How does one binding surface satisfy both exposed hydrophobic side chains and charges of either sign? That is the problem posed by this site on the gene 5.5 protein of Enterobacteria phage T3. Its helices and loops mix leucines and methionines with lysines, arginines and acids, so a binder has to cover the greasy parts without stranding a charge away from water.

Here is the target: MAITKKFKVSFDVTLKLDSETEELMREKILDLAHRAGAGEEITPMDRELLVQALTRGPDGAAAFAVRQGIRNAVKEMFEETSDKSLLKLSPATVREVF

And here is our starting antibody Fv: VH: QVQLVQSGAEVKKPGASVKVSCKASGYTNNVDISHWVRQAPGQGLEWMGRIRPLFILSKYAPRLQDRVTMTRDTSTSTVYMELSSLRSEDTAVYYCARTTFFSLEYWGQGTTVTVSS VL: DVVMTQSPLSLPVTLGQPASISCKSSQSLDNDYGNYLLNWFQQRPGQSPRRLIYEAYNRDSGVPDRFSGSGSGTDFTLKISRVEAEDVGVYYCMQTVQAPNTFGQGTRLEIK

The two are predicted to dock like this:
């Protein structure tokens, strides 16, 4: 009889963004707002970035973008280092801590 | 204005190595994904690999995996691609590209590498 | 590897007329949120590639609105509503759903 076990892994990540990166993100948010206001289609991820900026300000947009970046990096690390016939990874849960 | 500036053209002999640099100017944070793409004369584009600095993760095209290494220097906003055991078919223009984690993308000017006897 | 097949490979177009480029993948490019990990690039003569469209539908900043992307699953299209002289070049699709990322063969757009 095969044995299957489930585990939850958690760790903290501290990320610092420089002012140049923050300015580039602000420029993208303004472009998205302009295009959305003009009725152009944007993807769900870019739409959520815009929503975070509008509801939680620039810090909220930055937090959302970083969480998506971490989630994607963890997925790629799993895909590069694991045998999927033996190991399954759910999508990472990433939350801001204060 | 963001620019990716690559190192200059190189002429190499078969069996040598080449290391191409790609430096961001007007942009100093290296949280982005950097890709390397090459284009042989008269040919299409070939993805060589990427480096993801958040976890220092690299992924290479399987055809090149034994010969390519991608590294970074965050203090200078520079990424490097090194290709060893060069062959004549490695003659190409080598491009770096950088994609921010919020989906902006920038390309370098290209670096011509010529491999000839 | 995911194989990307473009058609046509050569596309002569009259100025001011529409152009359409097809890209087909050997497997679905879907992600977790219904986005398709398909990008379109333009390479003008003598220049570096430039991304035009990411995630199948999104125009990059500074890309004219005459460019649009459409499609789903394995079938994708780049459209230029009114071709201008500056649009001459080679267009590539690329998938990013898995490594190695792979490009289509390219479509050379020319003014006839």
């Amino acid at each position: 009889m095969a044995i299957t076990k489930k585990f939850k892994v958690s760790f903290d990540v501290t990320l610092k963004l420089d002012s140049e990166t923050e300015e580039l993100m602000r420029e993208k948010i303004l472009d998205l707002a302009h295009r959305a206001g003009a009725g152009e289609e944007i993807t769900p991820m870019d739409r959520e970035l815009l929503v975070q900026a509008l509801t939680r300000g620039p810090d909220g947009a930055a937090a959302f973008a970083v969480r998506q970046g971490i989630r994607n990096a963890v997925k790629e690390m799993f895909e590069e280092t694991s045998d999927k016939s033996l190991l399954k990874l759910s999508p990472a849960t990433v939350r801001e801590v204060f | 204005q963001v620019q990716l500036v690559q190192s200059g053209a190189e002429v190499k002999k078969p069996g040598a190595s080449v290391k191409v640099s790609c430096k961001a100017s007007g942009y100093t944070n290296n949280v982005d994904i950097s890709h390397w793409v090459r284009q042989a004369p008269g040919q299409g584009l070939e993805w060589m690999g990427r480096i993801r600095p958040l976890f220092i993760l690299s992924k290479y095209a399987p055809r090149l995996q034994d010969r390519v290494t991608m590294t970074r220097d965050t203090s200078t906003s520079t990424v490097y691609m090194e290709l060893s055991s060069l062959r004549s078919e490695d003659t190409a223009v080598y491009y770096c590209a950088r994609t921010t984690f919020f989906s902006l993308e920038y390309w370098g000017q290209g670096t011509t590498v010529t491999v000839s006897s | 590897d995911v194989v990307m097949t473009q058609s046509p490979l050569s596309l002569p177009v009259t100025l001011g007329q529409p152009a359409s480029i097809s890209c087909k993948s050997s497997q679905s490019l879907d992600n977790d949120y219904g986005n398709y990990l398909l990008n379109w690039f333009q390479q003008r003569p003598g220049q570096s590639p430039r991304r035009l469209i990411y995630e199948a539908y999104n125009r990059d900043s500074g890309v004219p609105d005459r460019f649009s992307g459409s499609g789903s699953g394995t079938d994708f299209t780049l459209k230029i509503s009114r071709v201008e002289a500056e649009d001459v070049g080679v267009y590539y699709c690329m998938q990013t759903v898995q490594a190695p990322n792979t490009f289509g063969q390219g479509t050379r757009l020319e003014i006839k």

Nobody has measured binding here; every structure and outcome is a computed prediction. Numbering runs sequentially along each chain. I mark antibody residues as heavy or light, and all others belong to the target.

We begin in heavy CDR3, with T to D at position 99. For this variant, predicted binding deteriorates. The threonine has no steady contact with the target, and with aspartate the complex cannot be placed with confidence. Contacts don't explain this, though the charge may disturb the loop. The start remains the running best.

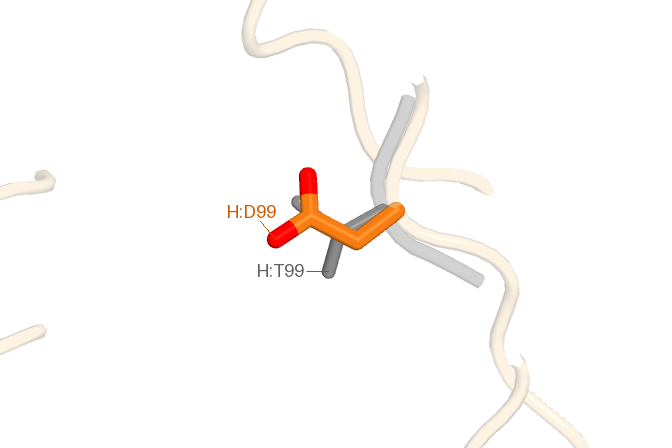
Heavy T to D at position 99 is shown with the old side chain gray and the new one orange; target residues, blue in these close-ups, are here too distant to draw. Dashes in these pictures mark polar contacts in a single prediction; the description keeps to bonds found in a majority of the models.

Next comes Y to D at position 33, in light CDR1. With this change, interaction is predicted to be favoured. The tyrosine lies against M45 and hydrogen-bonds to R71. Aspartate makes a salt bridge with R71 instead, and its neighbour, light D32, gains one with K75. Pairing acids with this basic stretch of helix plausibly outweighs the lost packing. We carry the change forward.

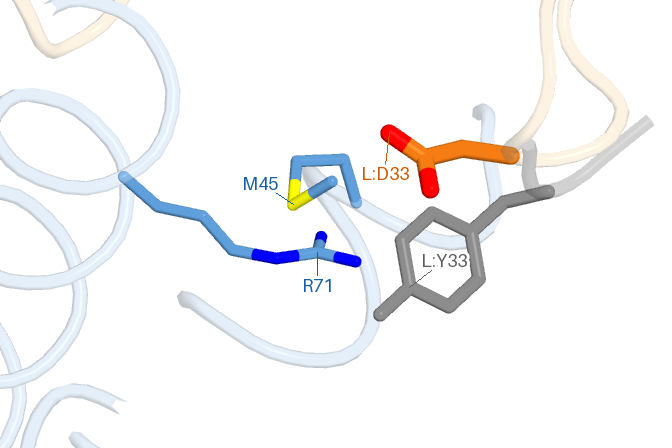
Light Y to D at position 33 is shown with target M45 and R71.

In the light framework, we try Y to S at position 54. The predicted effect on binding is about neutral. Serine gives up the tyrosine's hydrogen bonds to K28 and D46, and both recent salt bridges disappear too. New packing elsewhere, on L15, V74 and E41, may compensate. The running best keeps its tyrosine.

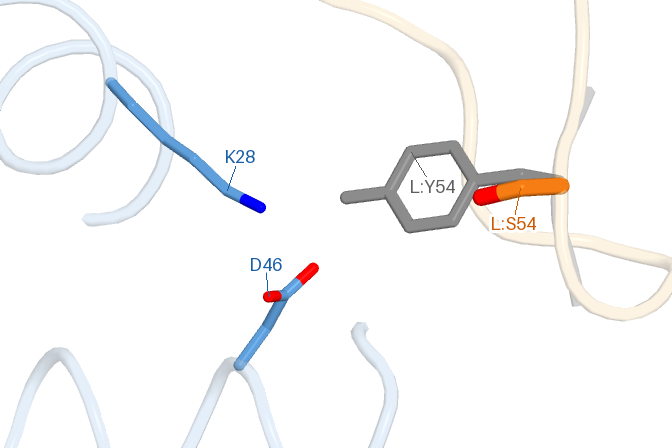
Light Y to S at position 54 is shown with target K28 and D46.

Now take R to S at position 59, in light CDR2. Modelled binding persists essentially unchanged. The arginine pairs with E40 but also sits near the positive R35. Serine removes the attraction and the repulsion together while keeping the backbone hydrogen bond to R35, so the effects may cancel. The arginine stays.

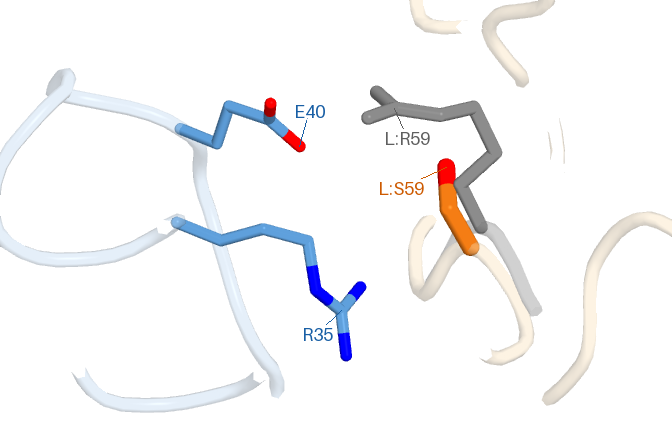
Light R to S at position 59 is shown with target R35 and E40.

The next step combines R to N at position 52, in heavy CDR2, with R to W at light position 59. Interaction is expected to be disfavoured. The two arginines held salt bridges with E76 and E40 respectively, and without them no reliable arrangement of the complex emerges. We can't apportion the blame, and we keep neither change.

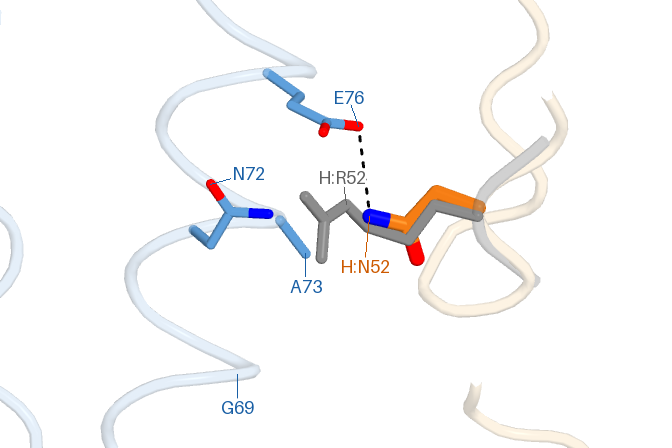
Heavy R to N at position 52 is shown with target G69, N72, A73 and E76.

Three changes now arrive together: S to N at position 103 in heavy CDR3, D to E at position 32 in light CDR1, and Y to I at position 57 in light CDR2. Their computed effect on binding is favourable. Heavy 103 only grazes K28, before and after, and light 32 slips from a salt bridge with K75 to a glancing contact. But light I57 settles against E41, I42 and T43, where tyrosine had no steady hold. That packing is a likely contributor, although this step doesn't isolate it. All three join the running best.

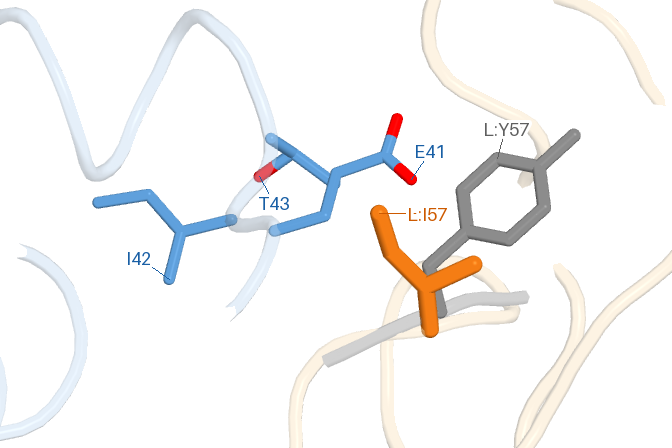
Light Y to I at position 57 is shown with target E41, I42 and T43.

On the heavy chain, we pair V to L at position 31, in CDR1, with L to I at position 57, in CDR2. For this variant, predicted binding improves. Heavy 31 keeps L15 and trades G69 for V66, while heavy 57 still rests on A73, E76 and M77. Light N35 also picks up T43. The longer leucine may fill the hydrophobic patch better, but the credit belongs to the pair, and both go forward.

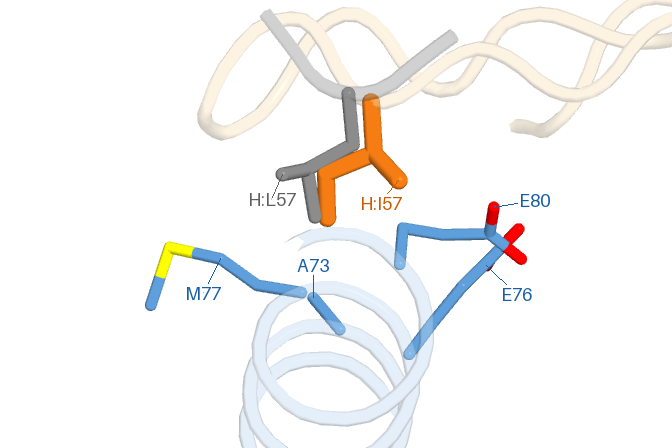
Heavy L to I at position 57 is shown with target A73, E76, M77 and E80.

What about F to L at position 101, in heavy CDR3? Here the modelled interaction is disfavoured. The ring spans L17, T21, M25, A65 and V66, whereas leucine reaches only A65 and V66. Being hydrophobic is apparently not enough, and the side chain needs the size to bridge both helices. We keep phenylalanine.

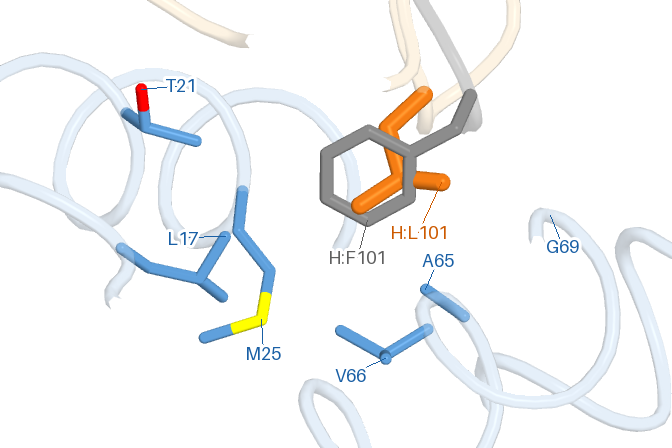
Heavy F to L at position 101 is shown with target L17, T21, M25, A65, V66 and G69.

Back in light CDR1, we make N to M at position 35. The predicted effect is favourable for binding. Asparagine touches only T43, while methionine lies along T43, P44 and M45, a surface that seems to suit a long, flexible, nonpolar chain. Nearby, light D33 gains M45 and recovers its bridge to R71, which had lapsed. This becomes the running best.

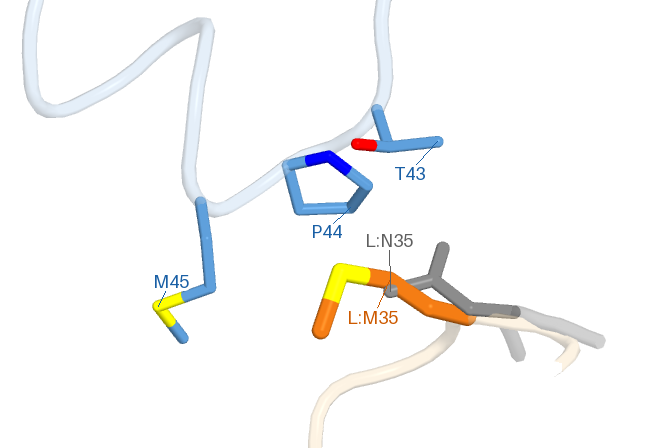
Light N to M at position 35 is shown with target T43, P44 and M45.

Now consider R to H at heavy position 52, on its own. Binding is predicted to deteriorate. Arginine rests against N72 and A73 and forms a salt bridge with E76. Histidine, shorter and mostly uncharged, touches A73 and E76 without forming that bridge, which suggests that charge and reach matter here. The arginine stays.

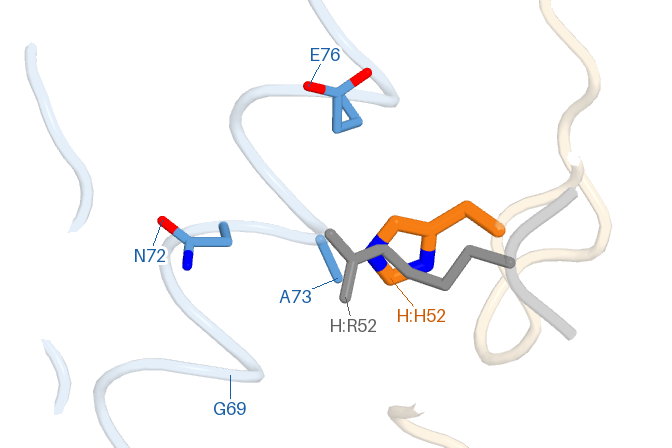
Heavy R to H at position 52 is shown with target G69, N72, A73 and E76.

The following step puts L to K at position 104 in heavy CDR3 together with I to T at position 57 and N to G at position 58 in light CDR2. Under these changes, interaction is expected to be disfavoured. Heavy 104 keeps K28 but loses L24. Light 57 gives up its packing along E41 to T43, light 58 loses its hydrogen bonds to T43 and D46, and both merely brush T43. Any of these losses could matter, and none of the changes is kept.

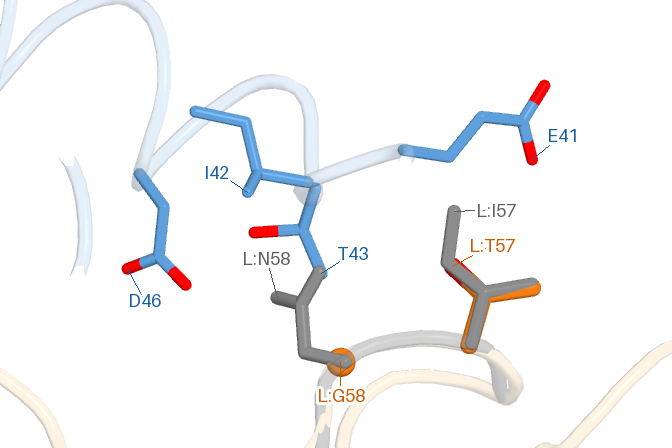
Light N to G at position 58 and I to T at position 57 are shown with target E41, I42, T43 and D46.

Staying in light CDR2, we try E to Y at position 55. The computed effect is unfavourable for binding. Glutamate sits near the negative D46, so you might expect replacing it to help. But it also hydrogen-bonds to T43, and tyrosine only leans on that residue. Light D33 loses its R71 bridge and light I57 loses I42, so the bulky ring may unsettle its surroundings. We keep glutamate.

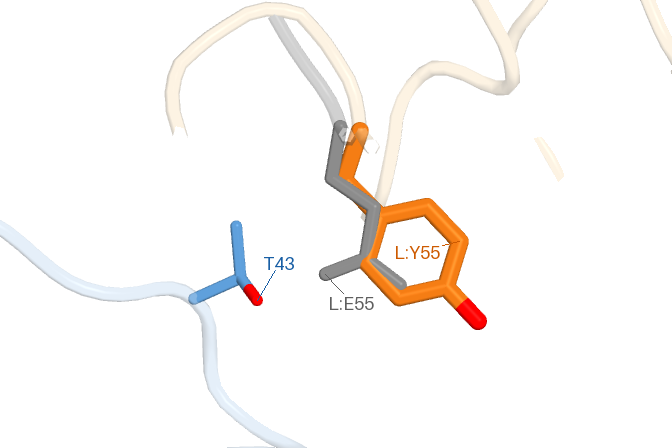
Light E to Y at position 55 is shown with target T43.

Next we combine R to F at heavy position 52 with D to A at position 60 in light CDR2. For this variant, predicted binding weakens. Phenylalanine touches A73 and E76 but cannot make the salt bridge, and light 60 loses its backbone hydrogen bond to R35. The changes are confounded, although the result agrees with the other replacements of heavy R52. The running best stands.

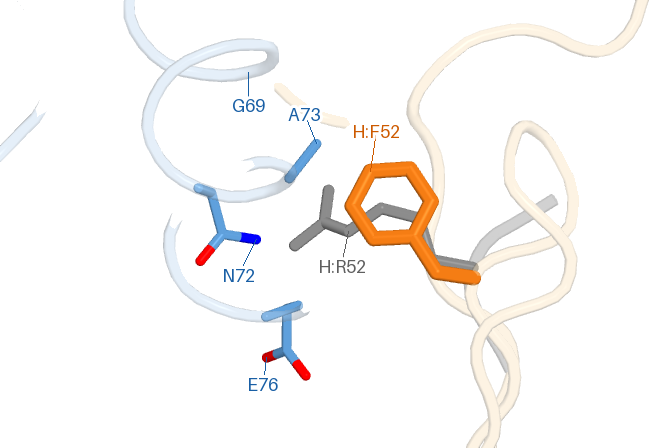
Heavy R to F at position 52 is shown with target G69, N72, A73 and E76.

In light CDR1, we pair D to F at position 33 with M to N at position 35. The modelled interaction is disfavoured. Phenylalanine meets P44, M45 and E48 but forfeits the R71 bridge, and asparagine only skims the loop that methionine covered. Light E32 also loses a bridge to K75. The ring's packing apparently can't repay all this, so both changes are dropped.

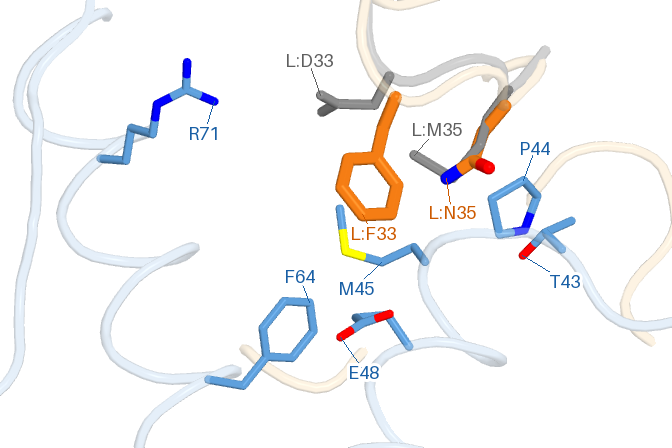
Light D to F at position 33 and M to N at position 35 are shown with target T43, P44, M45, E48, F64 and R71.

Over in heavy CDR1, we make Y to I at position 27. The predicted effect on binding is slightly favourable. Both side chains rest on L24, and heavy L104 loses its own contact there, so the contacts don't explain the small gain. We carry it forward.

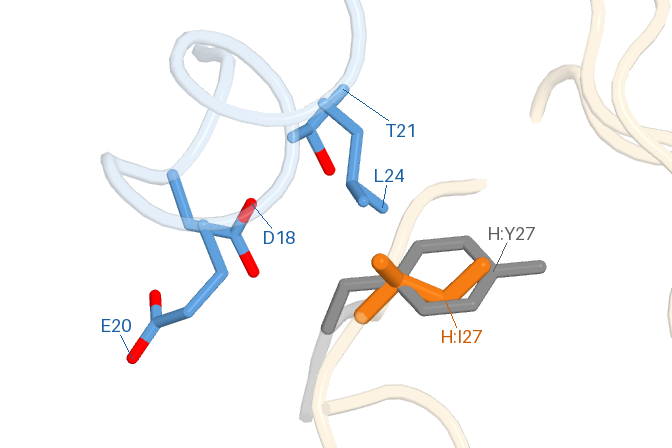
Heavy Y to I at position 27 is shown with target D18, E20, T21 and L24.

That gives us the best design of the series: VH: QVQLVQSGAEVKKPGASVKVSCKASGITNNLDISHWVRQAPGQGLEWMGRIRPLFIISKYAPRLQDRVTMTRDTSTSTVYMELSSLRSEDTAVYYCARTTFFNLEYWGQGTTVTVSS VL: DVVMTQSPLSLPVTLGQPASISCKSSQSLDNEDGMYLLNWFQQRPGQSPRRLIYEAINRDSGVPDRFSGSGSGTDFTLKISRVEAEDVGVYYCMQTVQAPNTFGQGTRLEIK

It carries heavy I27, L31, I57 and N103, with light E32, D33, M35 and I57. Its predicted binding is far better than that of the start, though confidence in the modelled interface is only moderate.

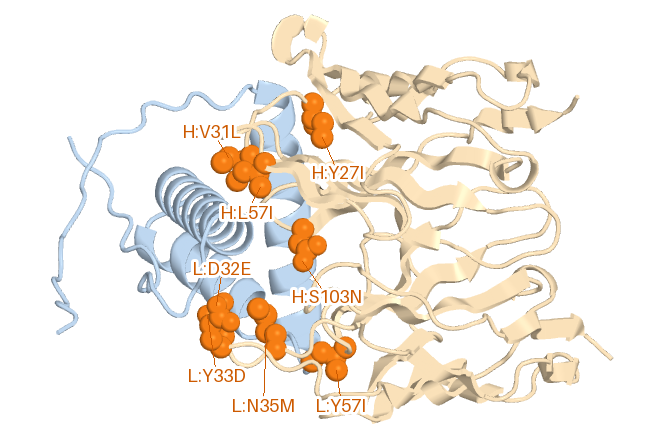
The whole final complex is shown with the target pale blue, the binder pale orange, and side chains that differ from the start as orange spheres.

So what does this target want? On its hydrophobic helical surface, the predictions favour a large aromatic ring at heavy 101, accompanied in the best design by heavy F102 and aliphatic side chains at heavy 27 and 31. Heavy L54, F55 and I57 cover the stretch from I70 to M77. They favour matched charges along that helix too: arginine at heavy 52 for E76, and aspartate at light 33 for R71, with a neighbouring acid near K75. Along E41 to D46, they favour nonpolar packing from light M35 and probably light I57, alongside hydrogen bonds from light E55 and N58.

Light 54 and 59 each tolerate serine. What the predictions advise against is putting aspartate at heavy 99, shrinking heavy 101, taking the charge from heavy 52, placing a bulky ring at light 55, or trimming the side chains that hold the loop around T43.